The target is 3-hydroxyacyl-[acyl-carrier-protein] dehydratase from Actinomycetes.

Target sequence: MNDLSVRAVRAAVNVLVDTDPTAETPGSRTSLHITADEPCFEGHYPGFPILPGVCVIESVHRSALATHPERATVEHRLAAIETARFLQPVYPDDVITVDMSWQRRDGAWRCRAVVGNPRGESARVRLRYEPAESTP

Starting nanobody, numbered sequentially along the chain: QVQLVESGGGLVQAGGSLRLSCVVSGSVFDGYVMGWYRQAPGKQRELVAAIDSGGITGYVDSVKGRFTISKDNAKKTVYLQMNSLKPEDTADYFCNLFYFDGPTRSVWGQGTQVTVSS

All structures and binding outcomes here are computed, and none has been checked by experiment.

## Candidate 1: D30E/D52Y/T57Y

In the nanobody's CDR1, D30 forms a salt bridge with target R85 and touches target L87. In CDR2, D52 rests against target P89 and hydrogen-bonds to target Y91, while T57 grazes target F48. The candidate scores below the starting design. It cannot be placed reliably, so crowding by the tyrosines is only a guess.

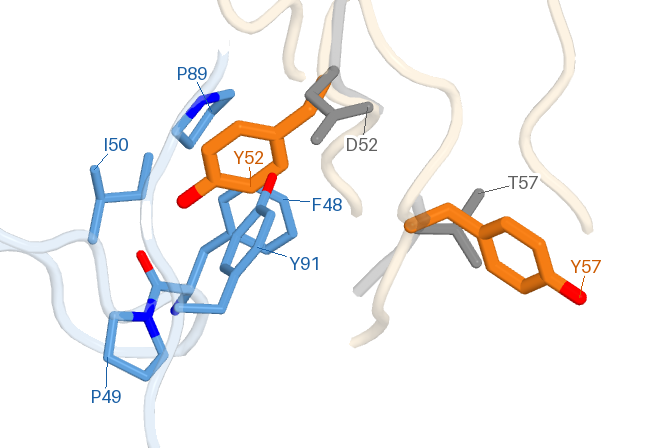
D52Y/T57Y overlaid on the earlier pose, with old side chains gray, new ones orange, and target residues including F48, P89 and Y91 blue. Only one of the repeated predictions is pictured each time, with dashes for its possible hydrogen bonds; only those that persist from model to model count as bonds in the text.

## Candidate 2: D30K/D101M/T104W

Besides reversing the charge of D30, this replaces CDR3 residues D101, which contacts target F86, and T104, which hydrogen-bonds to target Y45. It ranks worse than the start. No dependable pose emerges, though lysine may be repelled by target R85.

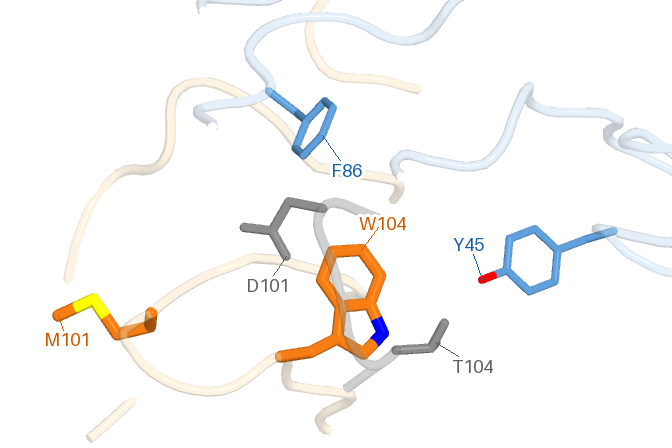
D101M/T104W overlaid on the earlier pose, near target Y45 and F86.

## Candidate 3: G58F

G58 in CDR2 only brushes target F48. Phenylalanine is predicted to improve binding, making this the running best. The new ring lies against target F48, probably covering hydrophobic surface that glycine leaves exposed. Framework L47 also meets that residue, and binder S53 gains a hydrogen bond to the target L87 backbone.

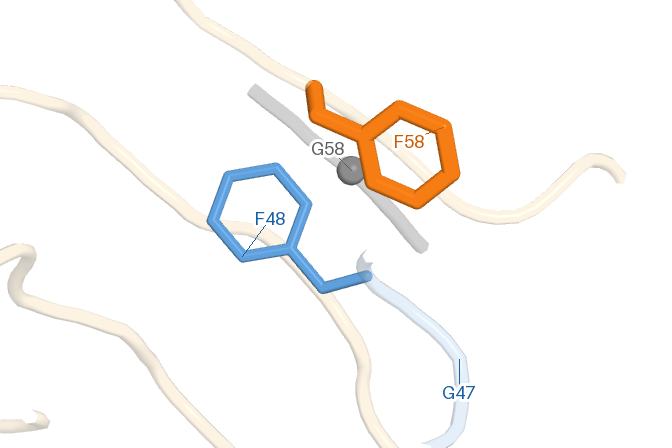
G58F beside target G47 and F48.

## Candidate 4: F98Y/G102T/P103S

In CDR3, F98 contacts target Y45 and I50, G102 skims target H44 and G53, and P103 has no lasting partner. The candidate scores far above the running best, and all three mutations carry forward.

Y98 keeps the old ring's contacts, while T102 settles against target G53, V54 and F86. Binder D101 gains a backbone hydrogen bond with target G53, and binder N96 a hydrogen bond to target Y45. Threonine may fill a gap and steady the loop, but no mutation's share is isolated.

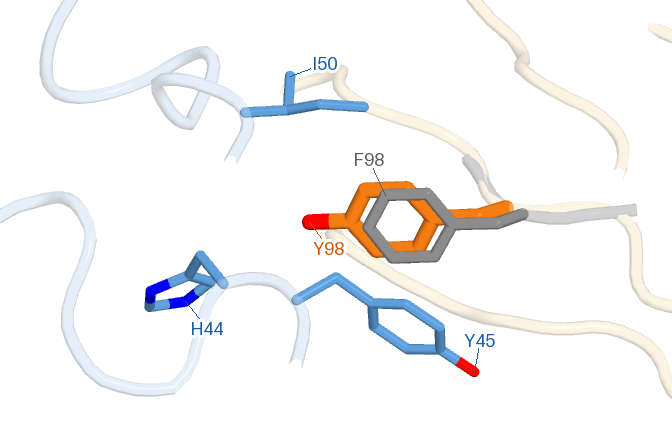
F98Y with target H44, Y45 and I50.

## Candidate 5: D52I/Y98I

Isoleucines replace D52, which hydrogen-bonds to target Y91, and Y98, which leans on target Y45 and I50. The calculation strongly disfavors the pair. No reliable pose shows why, though isoleucine's side chain cannot supply that hydrogen bond.

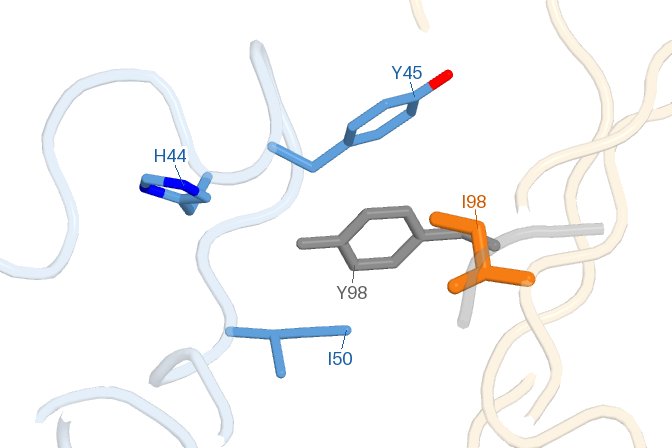
Y98I overlaid on the earlier pose, near target H44, Y45 and I50.

## Candidate 6: N96S/Y98R

Both CDR3 residues engage target Y45, N96 by a hydrogen bond and Y98 by packing. This candidate is expected to be a stronger binder and becomes the running best.

S96 has no stable target contact, and R98 touches target Y45 but not I50. However, binder Y99 and R105 gain hydrogen bonds to target Y45 involving backbone atoms, and binder T104 packs against it. A better loop fit around this tyrosine may outweigh the losses.

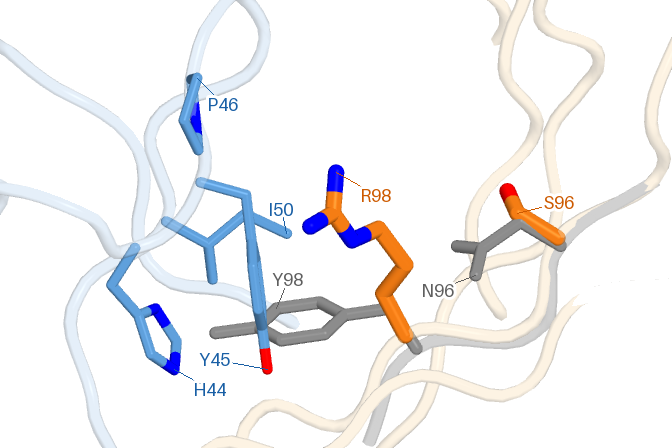
N96S/Y98R with target H44, Y45, P46 and I50.

## Candidate 7: S96N

S96, without a steady target partner, reverts to asparagine. The result ranks worse than the running best. N96 does not recover its hydrogen bond, and direct contacts leave the preference for serine unexplained.

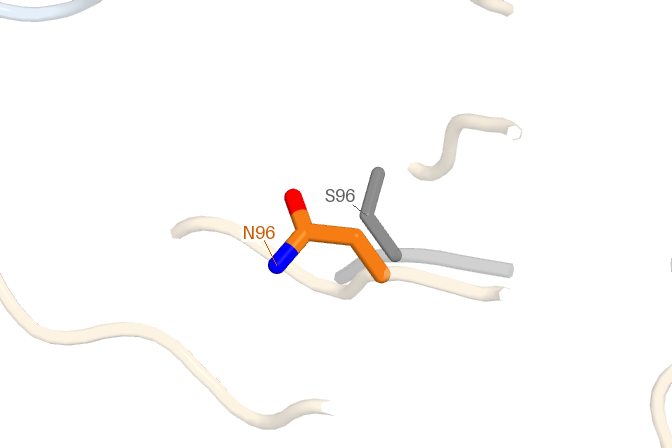
S96N, with no target residue near enough to draw.

## Candidate 8: G54A/S96N

The same reversion accompanies a mutation at CDR2 G54, which also lacks a consistent target contact. Together they are predicted to impair binding. A54 reaches target Q88, but apparently does not compensate for S96N.

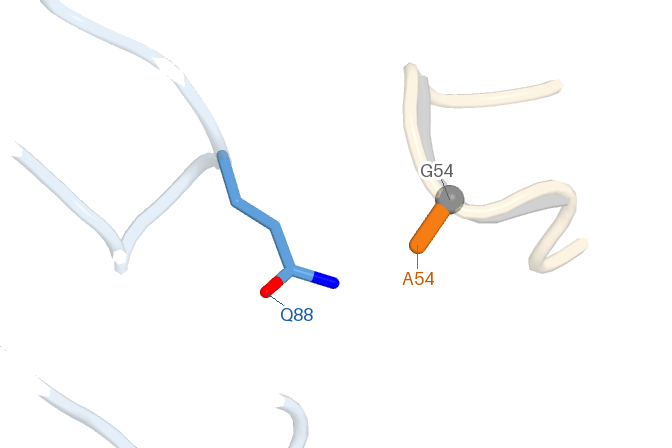
G54A beside target Q88.

## Candidate 9: R98Y

R98, lying against target Y45, returns to tyrosine while S96 stays. This scores below the running best. Tyrosine still touches target Y45, so arginine's advantage may lie in its flexibility or in a cation's attraction to an aromatic ring.

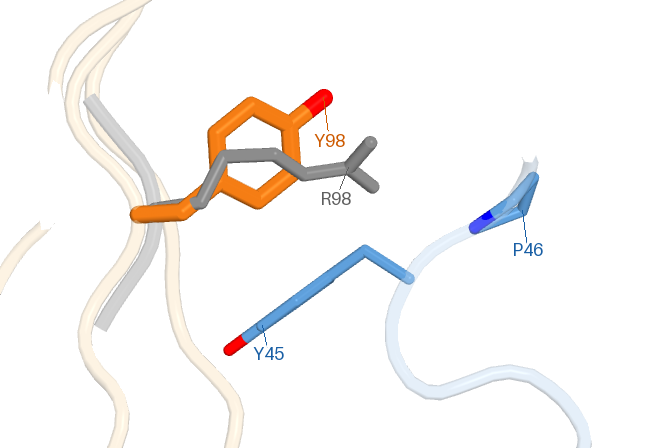
R98Y near target Y45 and P46.

## Candidate 10: F58K/R98Y/S106D

In the running best, F58 contacts target F48 and Y91, R98 rests on target Y45, and CDR3 S106 grazes that same tyrosine. The combination ranks far worse. K58 retains only target F48, Y98 stays on target Y45, and D106 has no persistent contact. R98Y probably contributes, but this candidate cannot apportion the loss.

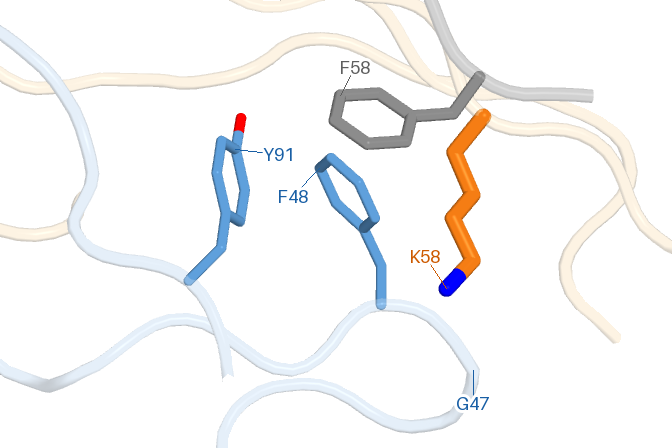
F58K with target G47, F48 and Y91.

## Candidate 11: F58K

Here only F58, between target F48 and Y91, changes. The candidate scores about level with the running best, which keeps F58. Lysine loses target Y91 but still meets target F48, suggesting that its hydrocarbon stretch can substitute for the ring.

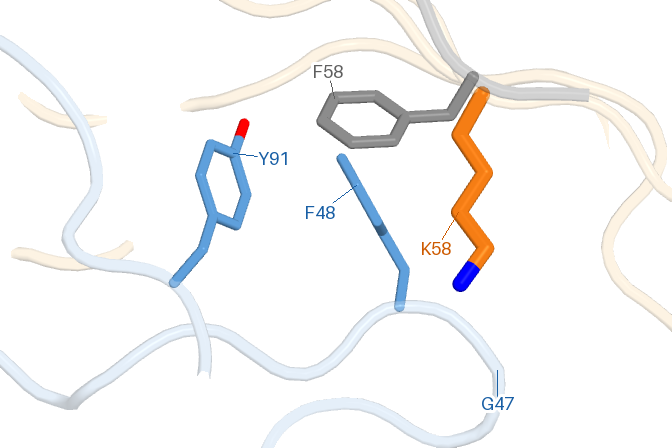
F58K near target G47, F48 and Y91.

## Candidate 12: S106D

S106 makes only glancing contact with target Y45. With aspartate there, the nanobody is expected to be a much weaker binder. The glancing contact persists, but binder T104 no longer packs against target Y45. The negative charge may disturb the loop, and could explain much of candidate 10's decline.

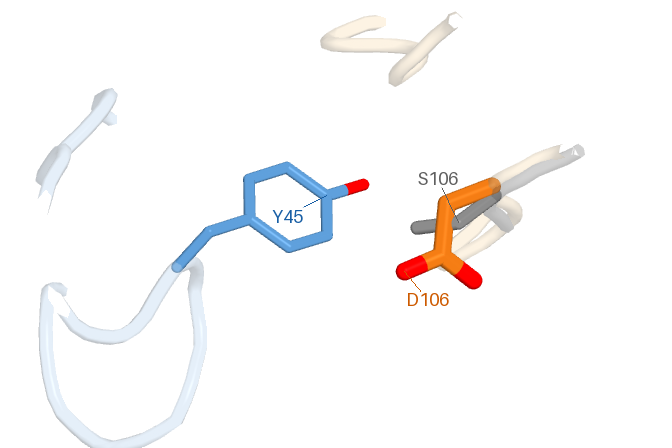
S106D beside target Y45.

## Candidate 13: F100Y/D101N

In CDR3, F100 nestles among target I50, F86, L87, Q88 and P89, and D101 touches target F86. Both form backbone hydrogen bonds with target G53. The mutations are predicted to impair binding severely. No trustworthy pose results; the added hydroxyl may not fit, or the lost charge may matter.

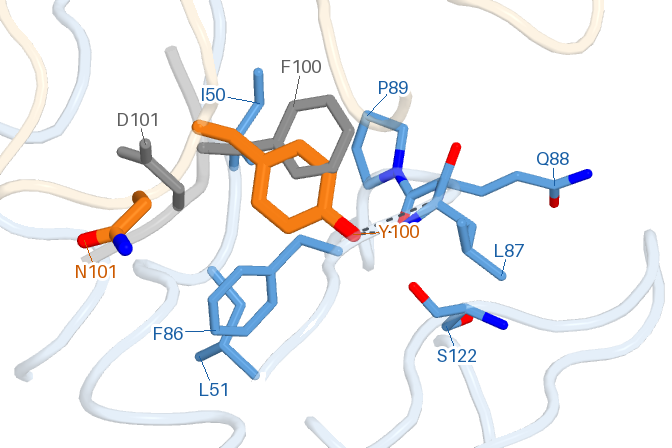
F100Y/D101N overlaid on the earlier pose, among target residues including I50, F86 and P89.

## Candidate 14: D52G/R98K

D52 engages target P89 and Y91, and R98 target Y45. The candidate scores far below the running best. K98 keeps its partner, but G52 loses both. Binder S53 also loses its bond to target L87, and binder F58 its packing with target F48. This suggests a loosened CDR2, although R98K may contribute.

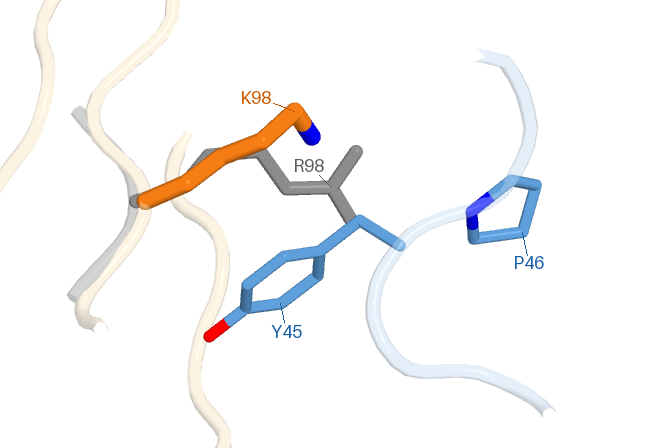
R98K near target Y45 and P46.

## Candidate 15: F100I/D101H/R105M

F100 and D101, both against target F86, change alongside R105, which has a backbone hydrogen bond to target Y45. This set is heavily disfavored by the calculation. I100 and H101 keep most of the packing, but their backbone bonds to target G53 vanish, and M105 disengages. Binder T102 and T104 also lose contacts, suggesting that CDR3 sits less snugly.

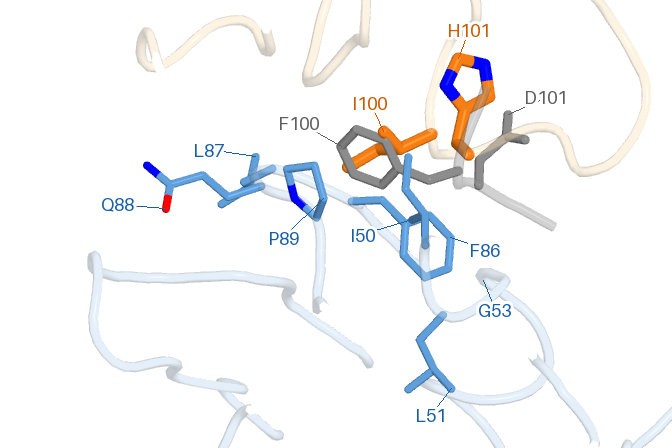
F100I/D101H among target residues including I50, G53, F86 and P89.

## Candidate 16: G54A/R98Y/S106D

G54 has no regular partner, while R98 presses on target Y45 and S106 brushes it. The candidate ranks far worse than the running best. A54 just reaches target Q88, and the other two positions keep their contacts. That explains little, but the result agrees with R98Y and S106D each being disfavored alone.

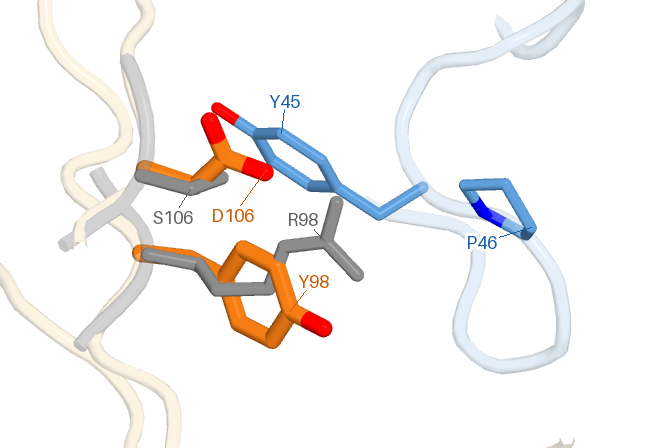
R98Y/S106D with target Y45 and P46.

## What the predictions favor

The overall best is candidate 6, carrying G58F/N96S/F98R/G102T/P103S. It ranks far better than the start, and its interface is modeled with confidence.

Final sequence: QVQLVESGGGLVQAGGSLRLSCVVSGSVFDGYVMGWYRQAPGKQRELVAAIDSGGITFYVDSVKGRFTISKDNAKKTVYLQMNSLKPEDTADYFCSLRYFDTSTRSVWGQGTQVTVSS

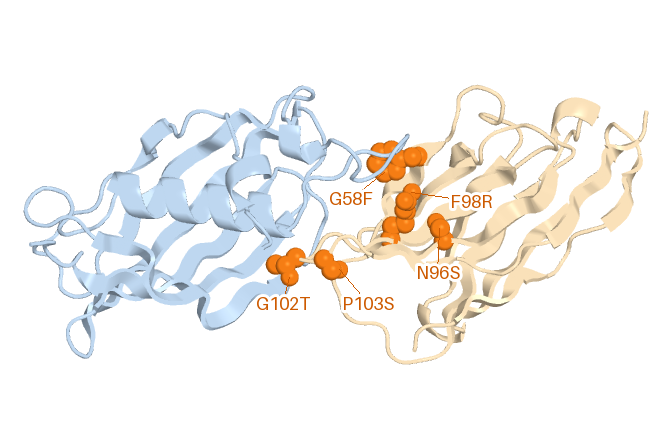
The final complex, with the target pale blue, the binder pale orange, and side chains that differ from the start as orange spheres.

The predictions favor a CDR3 fitted to two patches. At the first, binder F100 lies among target I50 and F86 through P89, the backbones of binder F100 and D101 bond to target G53, and the small binder T102 covers target V54 and F86. At the second, target Y45 is held by binder R98, Y99, T104 and R105. Arginine is preferred to tyrosine at binder position 98, and serine to asparagine at 96.

Outside CDR3, binder position 58 favors a side chain that reaches target F48, with phenylalanine and lysine scoring similarly. The favored designs retain the acidic binder residues D30, opposite target R85, and D52, opposite target Y91.

The calculation argues most clearly against aspartate at binder position 106, despite its marginal contact. Replacing binder D30, D52, F100 or D101 also looks risky, although that evidence comes only from combined mutations.